# Fitting a nanobody to a Caulobacter DUF3297 protein

How can a few antibody loops grip a surface where oily side chains, polar backbone and charges of both signs lie close together? Covering a hydrophobic group is favorable, but covering a polar one carries a cost unless a new partner replaces the water it loses. That was the problem posed by this site on a DUF3297 family protein from an unclassified Caulobacter.

The target, possibly one domain of the full protein: MSDTPPDRLSVDPKSPFHDEAVLARGVGVRFKGEEKTNVEEYCVSEGWVRLAVGKKVDRNGNALTVKLQGPVEPYFEDIQQA

The starting binder, a 125-residue nanobody: QVQLQESGGGLVQAGGSLRLSCAASGGALSLYNMGWFRQAPGKEREFVAASGRSGRRTYYADSVRGRFTISRDNAKNTVYLEMNSLKPEDTAVYYCAATTDLSTRPTSEDDYYFWGQGTQVTVSS

Folding the sequences together gives this model.
């Protein structure tokens, strides 16, 4: 009954790290100790997030992203934080 | 990829109620953070309400808190905005918006990638 999201998660349905059950719970991300929005993918063990770059998308409607290195703390939005 | 279509707008007297619907196709709403925005003539588009992907976190602009309720119906792949105690200043085109991003506060319009065409709500005094 873990209250911690998986080590790696992607919103991209073509990714092997896409997990609908996990995503449907609502997942927030702290990056370098701060709440981060526009996160398309993260990996805790490798220490990175992939962020959408503004409103720009490729021709398939996928957000353009940038990858940033640093400490990642994902959490489920349905679990209260103190 | 997801396409959004608003409906339920119209003309209503002040103090009245409307329910807006946002039907989605091409994607399951359970995978999207959803929002409602509105734009009155001559004004910038402003945030109204948002629902986190799970439906457990909702957010409201101060101007609508206590009067509007955002909700989801997974069986119909639709998000709703129930509007009560309507005022003339609620008159606007209302837009449904969606994003797949991981986010705890999807209140900024710049975070939403998919938008409907809008539905007009007019509140007469």
């Amino acid at each position: 009954m873990s209250d911690t999201p998986p080590d790696r998660l992607s919103v991209d349905p073509k990714s092997p790290f896409h997990d609908e059950a996990v995503l449907a719970r609502g997942v927030g991300v702290r990056f370098k100790g701060e709440e981060k929005t526009n996160v398309e993918e993260y990996c805790v063990s490798e220490g990175w997030v992939r962020l959408a770059v503004g409103k720009k998308v490729d021709r398939n409607g996928n957000a353009l992203t940038v990858k940033l290195q640093g400490p990642v703390e994902p959490y489920f939005e349905d679990i209260q934080q103190a | 990829q997801v396409q959004l279509q608003e409906s339920g707008g119209g003309l209503v007297q002040a103090g009245g109620s409307l329910r807006l619907s946002c039907a989605a196709s091409g994607g399951a709403l359970s995978l999207y953070n959803m929002g409602w925005f509105r734009q009155a003539p001559g004004k910038e588009r402003e945030f109204v309400a948002a629902s986190g992907r799970s439906g457990r976190r909702t957010y409201y602009a101060d101007s609508v808190r206590g009067r509007f309720t955002i909700s989801r119906d997974n069986a119909k792949n639709t998000v709703y905005l129930e509007m009560n105690s309507l005022k003339p200043e609620d008159t606007a085109v209302y837009y449904c918006a969606a994003t797949t991003d991981l986010s705890t506060r999807p209140t900024s319009e710049d975070d939403y990638y998919f938008w409907g065409q809008g539905t007009q709500v007019t509140v007469s005094s």

Every structure here was predicted, and every outcome reflects a computed assessment of the interface, not a measurement. Numbering runs sequentially along each chain and follows no antibody scheme. Residues belong to the binder unless identified as the target's.

Each mutant was built on the current lead and compared with it. The starting nanobody, which could not be placed reliably on the target, held that role first.

## Thr100 to Arg, Asp101 to Glu, Ser103 to Thr

This CDR3 mutant ranked far better and became the current lead. A defined complex emerged, with Arg100 hydrogen bonding to the target's Asn62 and Gly61 backbone. Thr103 paired backbone to backbone with target Val27, while Glu101 rested against target Asn38, near the like charge of target Glu40. Arginine's long reach and hydrogen-bond donors plausibly suited the target loop, although no single edit could be credited.

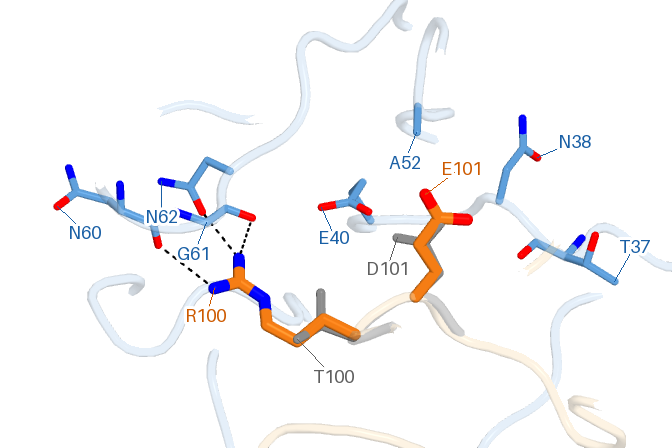
Asp101 to Glu and Thr100 to Arg near target Asn38, Glu40, Gly61 and Asn62, with old side chains gray, new ones orange and target residues blue. Throughout, dashed lines are the polar contacts of just the one model drawn; the description keeps to bonds found in a majority of the models.

## Leu31 to Ile, Leu102 to Gln, Thr103 to Ser

These edits ranked far worse, leaving no dependable model of the complex. In the lead, CDR1's Leu31 touched target Pro13. CDR3's Leu102 nestled among the target's Leu9, Val11, Val29, Val39 and Tyr42, and its backbone bonded to that of Val39. A polar glutamine probably suited this oily patch poorly, though the other edits may have contributed.

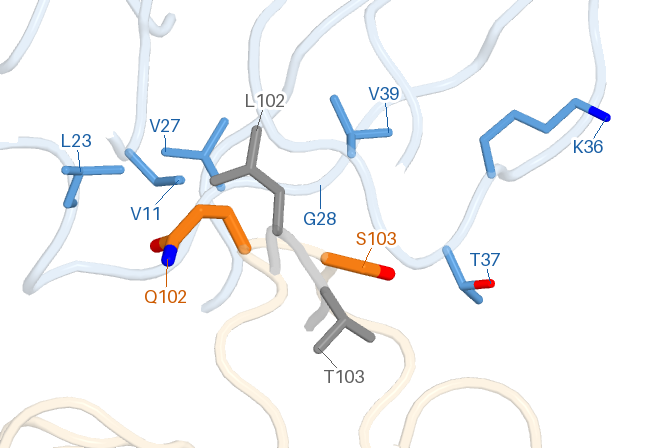
Leu102 to Gln and Thr103 to Ser, with target Val11, Leu23, Val27 and Val39.

## Ser54 to Leu, Tyr59 to Lys, Arg100 to Tyr

The mutant ranked far worse, and its placement was uncertain. In CDR2, Ser54 had only grazed target Ala24, but Tyr59 had hydrogen bonded to target Glu77. Replacing both Tyr59 and Arg100 removed polar links from separate loops, which may explain the decline.

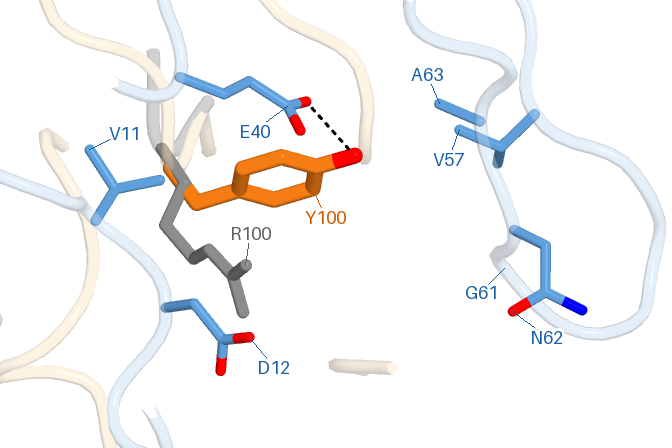
Arg100 to Tyr, with target Val11, Gly61 and Asn62.

## Glu101 to Asp, Tyr113 to Arg

Ranking better, this pair of CDR3 edits became the current lead. The shorter Asp101 still lay against target Asn38 and near target Glu40. Arg113 exchanged the tyrosine's packing against target Lys55 and Val57 for a hydrogen bond to the target's Gly54 backbone, while Asp110 lost a backbone bond to target Lys55. These trades did not clearly explain the gain.

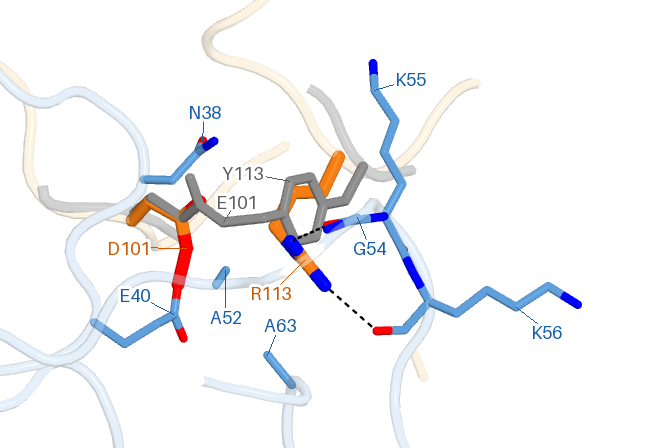
Tyr113 to Arg and Glu101 to Asp, with target Asn38, Glu40, Gly54 and Lys55.

## Leu31 to Asp, Asp101 to Arg

Together, these ranked far worse. Arg101 removed the like-charge pairing with target Glu40, lay against target Thr37 and Asn38, and bonded to the target's Gly54 backbone. Asp31, however, gave up the hydrophobic contact with target Pro13 and put a negative charge near target Glu20. That repulsion was the likelier liability, and it could have masked any benefit from the arginine.

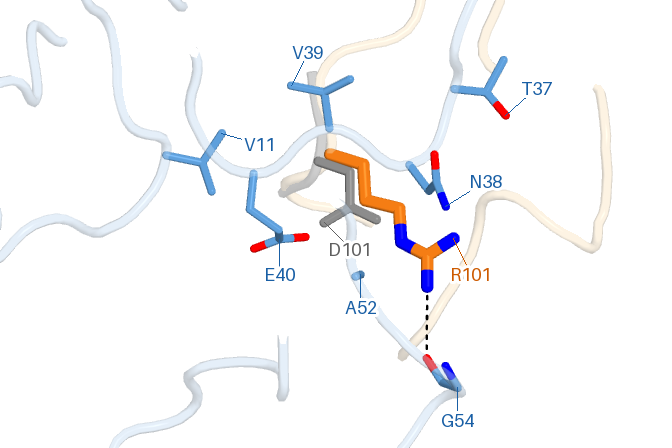
Asp101 to Arg, with target Thr37, Asn38, Glu40 and Gly54.

## Leu102 to Phe, Glu109 to Val

This CDR3 mutant ranked worse. Phe102 kept the backbone bond to target Val39 and spread across more of the surface, reaching target Leu23 and Val27 among others. Val109 lost the glutamate's faint contact with target Lys55. Broader contact did not bring a better ranking, perhaps because the rigid ring fitted less comfortably than leucine, or because the lost charge mattered.

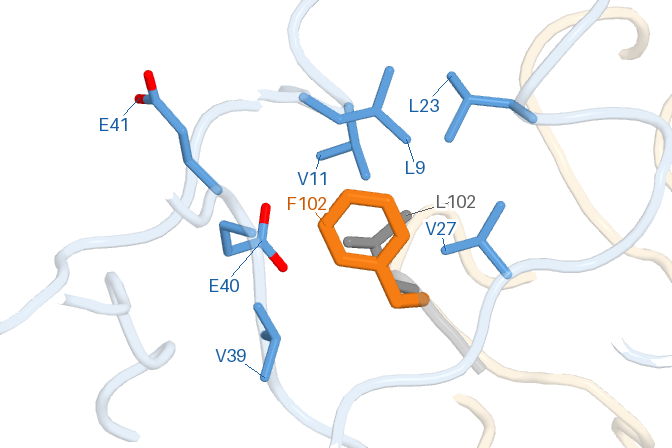
Leu102 to Phe, with target Leu9, Val11, Leu23, Val27 and Val39.

## Tyr59 to Leu, Arg100 to Thr, Tyr112 to Glu

The result ranked far worse than the current lead. Leu59 could not reproduce the tyrosine's hydrogen bond to target Glu77. Thr100 bonded to target Glu40 in place of the arginine's contact with target Val11, and CDR3's position 112 remained peripheral. Although Asp101 gained bonds to the target backbone, Thr103 lost its pairing with target Val27 and Arg53 left target Leu23, suggesting that the loops had become less well seated.

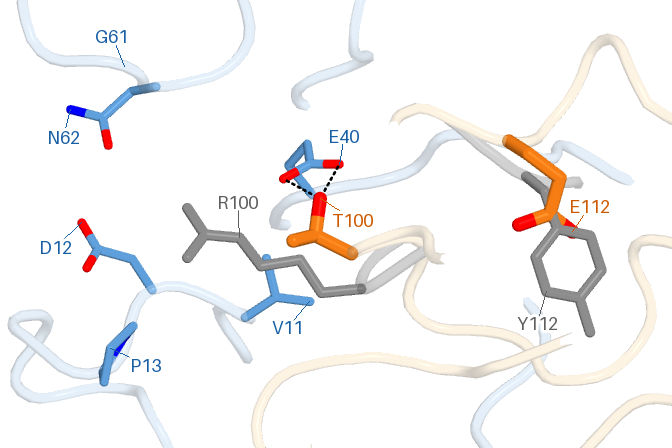
Arg100 to Thr and Tyr112 to Glu, with target Val11, Pro13 and Glu40.

## Arg57 to Lys, Tyr59 to Trp, Glu109 to Asp

Conservative as they were, these edits ranked worse. In CDR2, Lys57 still touched target Glu77 but lacked the arginine's salt bridge, and Trp59 only brushed that glutamate, without the tyrosine's hydrogen bond. A new salt bridge from Asp109 to target Lys55 apparently did not compensate. Keeping a charge or an aromatic ring need not preserve the geometry of a polar contact.

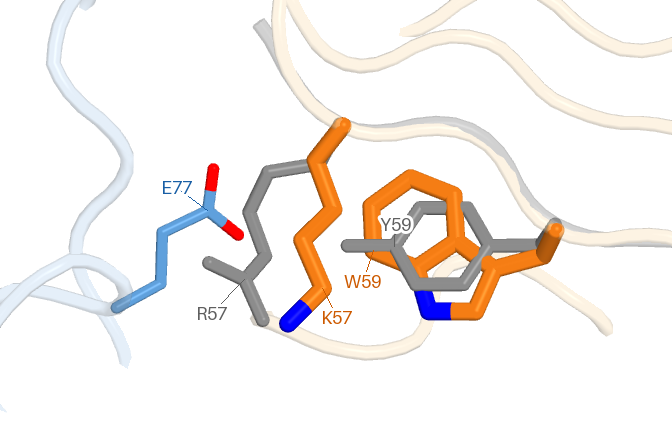
Arg57 to Lys and Tyr59 to Trp beside target Glu77, with the old binder overlaid on the new pose.

## Ser54 to Ala, Arg56 to Met

This CDR2 mutant ranked about the same, so the lead was retained. Alanine skimmed target Ala24 as serine had. Met56 gave up the arginine's slight contacts with target Ala21, Ala24 and Arg25, while Arg53 gained a salt bridge to target Glu20. Both edited positions seemed to contribute little in this pose.

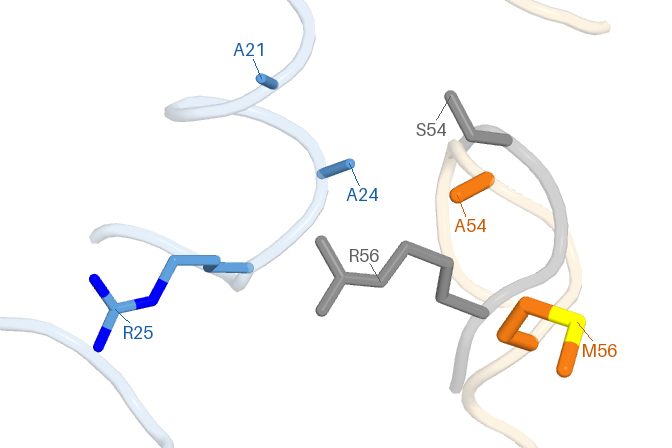
Arg56 to Met and Ser54 to Ala, with target Ala21, Ala24 and Arg25.

## Arg53 to Tyr, Leu102 to Asn, Tyr112 to Lys

The combination ranked far worse and yielded no trustworthy pose. CDR2's Arg53 had leaned against target Leu23, whereas Tyr112 had hardly reached target Lys55. Like glutamine before it, Asn102 offered an amide to a hydrophobic patch, a plausible but unisolated cause.

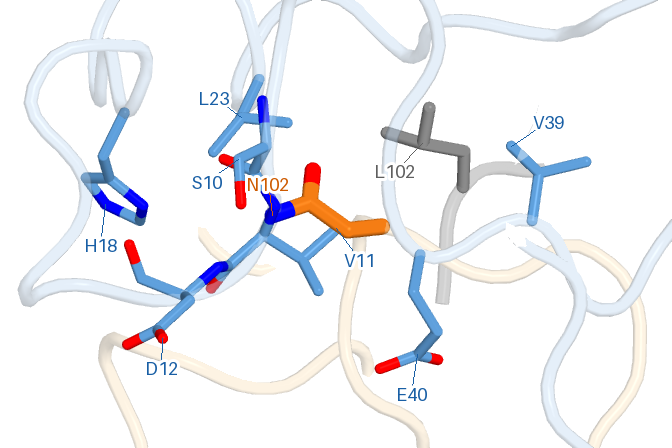
Leu102 to Asn near target Val11, Leu23 and Val39, with the mutant overlaid on the earlier design's pose.

## Arg53 to Tyr, Leu102 to Phe, Tyr112 to Ile

This mutant also ranked far worse, with no reliable placement. Position 102 stayed hydrophobic, so polarity there could not explain both failures. Because Phe102 had allowed a defined complex earlier, suspicion extended to the shared Tyr53 and to the loss of Tyr112.

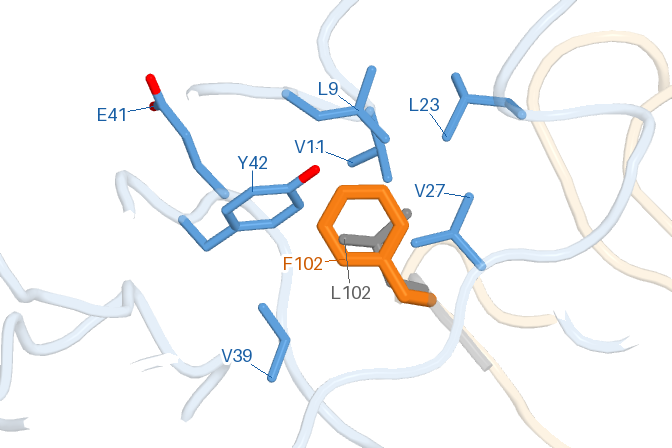
Leu102 to Phe, with target Leu9, Val11, Val39 and Tyr42.

## Arg100 to Tyr, Arg113 to Lys

With these CDR3 edits, the design ranked worse. Tyr100 maintained contact with target Val11, and Lys113 swapped the bond to the target's Gly54 backbone for a salt bridge with target Glu40. The pose shifted, however, and packing was lost between Leu31 and target Pro13, Tyr59 and target Glu77, and Thr104 and target Val27. Those losses may have outweighed the new contacts.

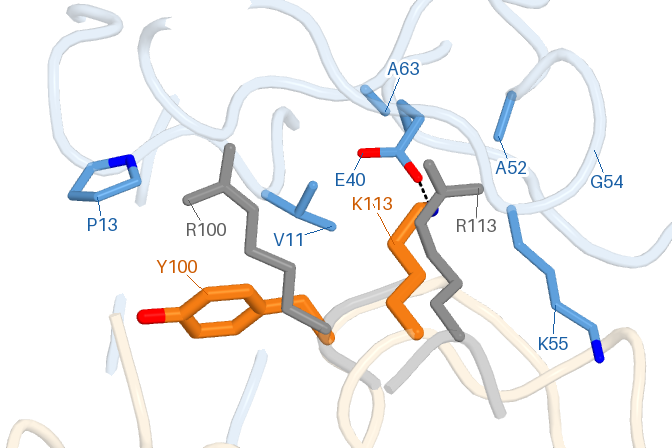
Arg100 to Tyr and Arg113 to Lys, with target Val11, Glu40 and Gly54.

## Arg53 to Gln, Arg57 to Ser, Thr104 to Glu

These changes ranked far worse, and the complex could no longer be modelled with confidence. In the lead, Arg57 formed a salt bridge with target Glu77, while CDR3's Thr104 lay against that residue and target Val27 and Tyr75. Removing positive charges and adding a negative one probably made this acidic edge harder to approach.

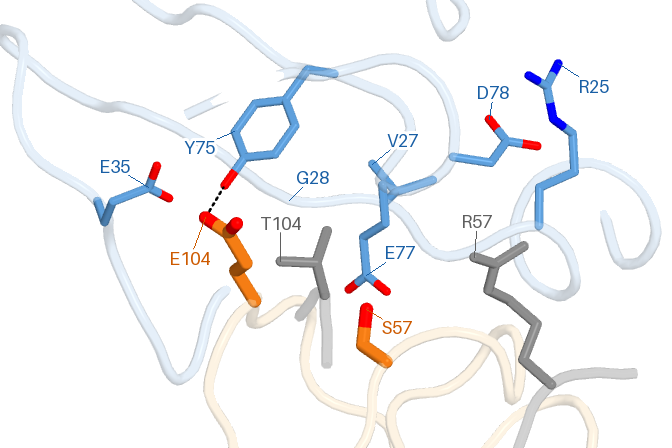
Thr104 to Glu and Arg57 to Ser, with target Val27, Tyr75 and Glu77.

## Asp101 to Arg, Pro106 to Asn, Arg113 to Tyr

This CDR3 mutant ranked far better and took over as the current lead. Arg101 turned the like-charge pairing with target Glu40 into a salt bridge and bonded to the target's Thr37 backbone. The restored Tyr113 also hydrogen bonded to target Glu40 and lay against target Lys55, Val57 and Ala63. Asn106 made only glancing contact with target Thr37.

Elsewhere, Ser54 gained a bond to the target's Ala24 backbone. Tyr59 left target Glu77, and Arg57 traded its salt bridge with that residue for a bond to its backbone.

Earlier, Arg101 had fared badly alongside Asp31 and Arg113, and Tyr113 had been replaced in an improved mutant. Their joint engagement of target Glu40 suggested that their value depended on context, though Asn106 may also have helped by altering the loop's flexibility.

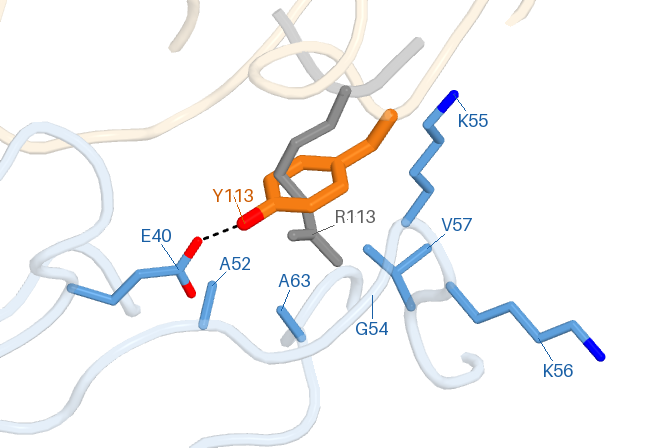
Arg113 to Tyr, with target Glu40, Lys55, Val57 and Ala63.

## Arg57 to Ser, Thr103 to Ser, Asn106 to His

Against the new lead, this mutant ranked worse. Ser57 was apparently too short to reach target Glu77. Ser103 kept the backbone pairing with target Val27 but lost the threonine's contact with target Thr37 and its hydrogen bond to target Glu77. His106 settled against target Thr37, seemingly too small a gain to offset these losses.

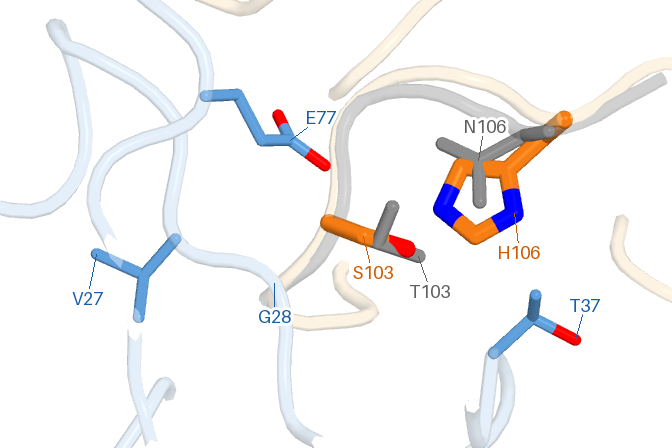
Thr103 to Ser and Asn106 to His, with target Val27, Thr37 and Glu77.

## Arg100 to Lys, Arg101 to Leu, Tyr112 to Phe

The mutant carrying these CDR3 edits ranked worse. Lys100 still touched target Val11 but lacked the arginine's bonds to target Gly61 and Asn62. Leu101 rested against target Asn38 with no means of forming the salt bridge to target Glu40. Since position 112 stayed marginal, losing the arginines' polar contacts was the likeliest explanation.

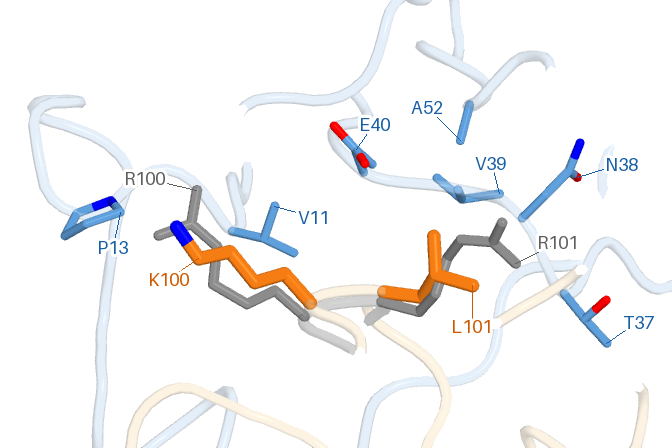
Arg101 to Leu and Arg100 to Lys, with target Val11, Pro13, Thr37 and Glu40.

## The resulting design

The best design overall came from the mutant that combined Arg101, Asn106 and the restored Tyr113. It ranked far better than the start and had a confidently predicted interface. Its net edits were Thr100 to Arg, Asp101 to Arg, Ser103 to Thr and Pro106 to Asn.

Its sequence: QVQLQESGGGLVQAGGSLRLSCAASGGALSLYNMGWFRQAPGKEREFVAASGRSGRRTYYADSVRGRFTISRDNAKNTVYLEMNSLKPEDTAVYYCAATRRLTTRNTSEDDYYFWGQGTQVTVSS

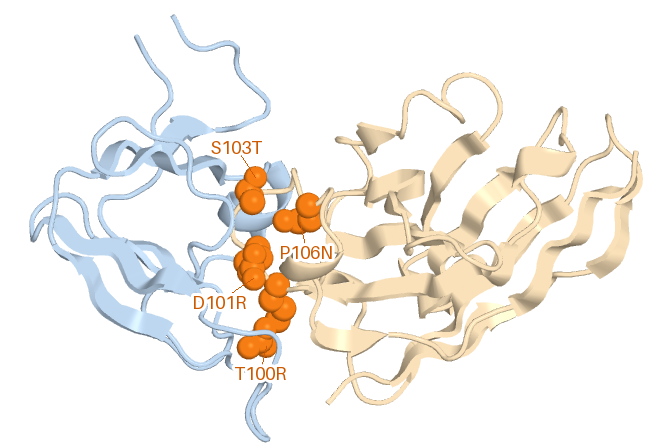
The whole final complex, with the target pale blue, the binder pale orange and side chains that differ from the start as orange spheres.

## What this target wants from a binder

The predictions favored an interface carried mainly by CDR3. At its center, Leu102 covered the target's Leu9, Val11, Val39 and Tyr42, while the backbone of positions 102 and 103 paired with target Val27 and Val39. Around this core, they favored arginine at 100 to reach target Gly61 and Asn62, and Arg101 with Tyr113 to engage target Glu40. Thr103, Thr104 and Arg57 supplied hydrogen bonds to target Glu77.

Further support came from Arg53 against target Leu23, Ser30 bonding to target Glu20, Asp110 pairing with target Lys55, and Phe114 against target Val57.

The predictions argued against amides or a bulky ring at 102, acids at 31 or 104, and replacing the arginines at 53, 57 or 100, even with lysine at the latter two. Because the edits always came in groups, these preferences remain inferences. Overall, the models favored a compact hydrophobic anchor surrounded by hydrogen-bond donors that suit the target's glutamates and exposed backbone.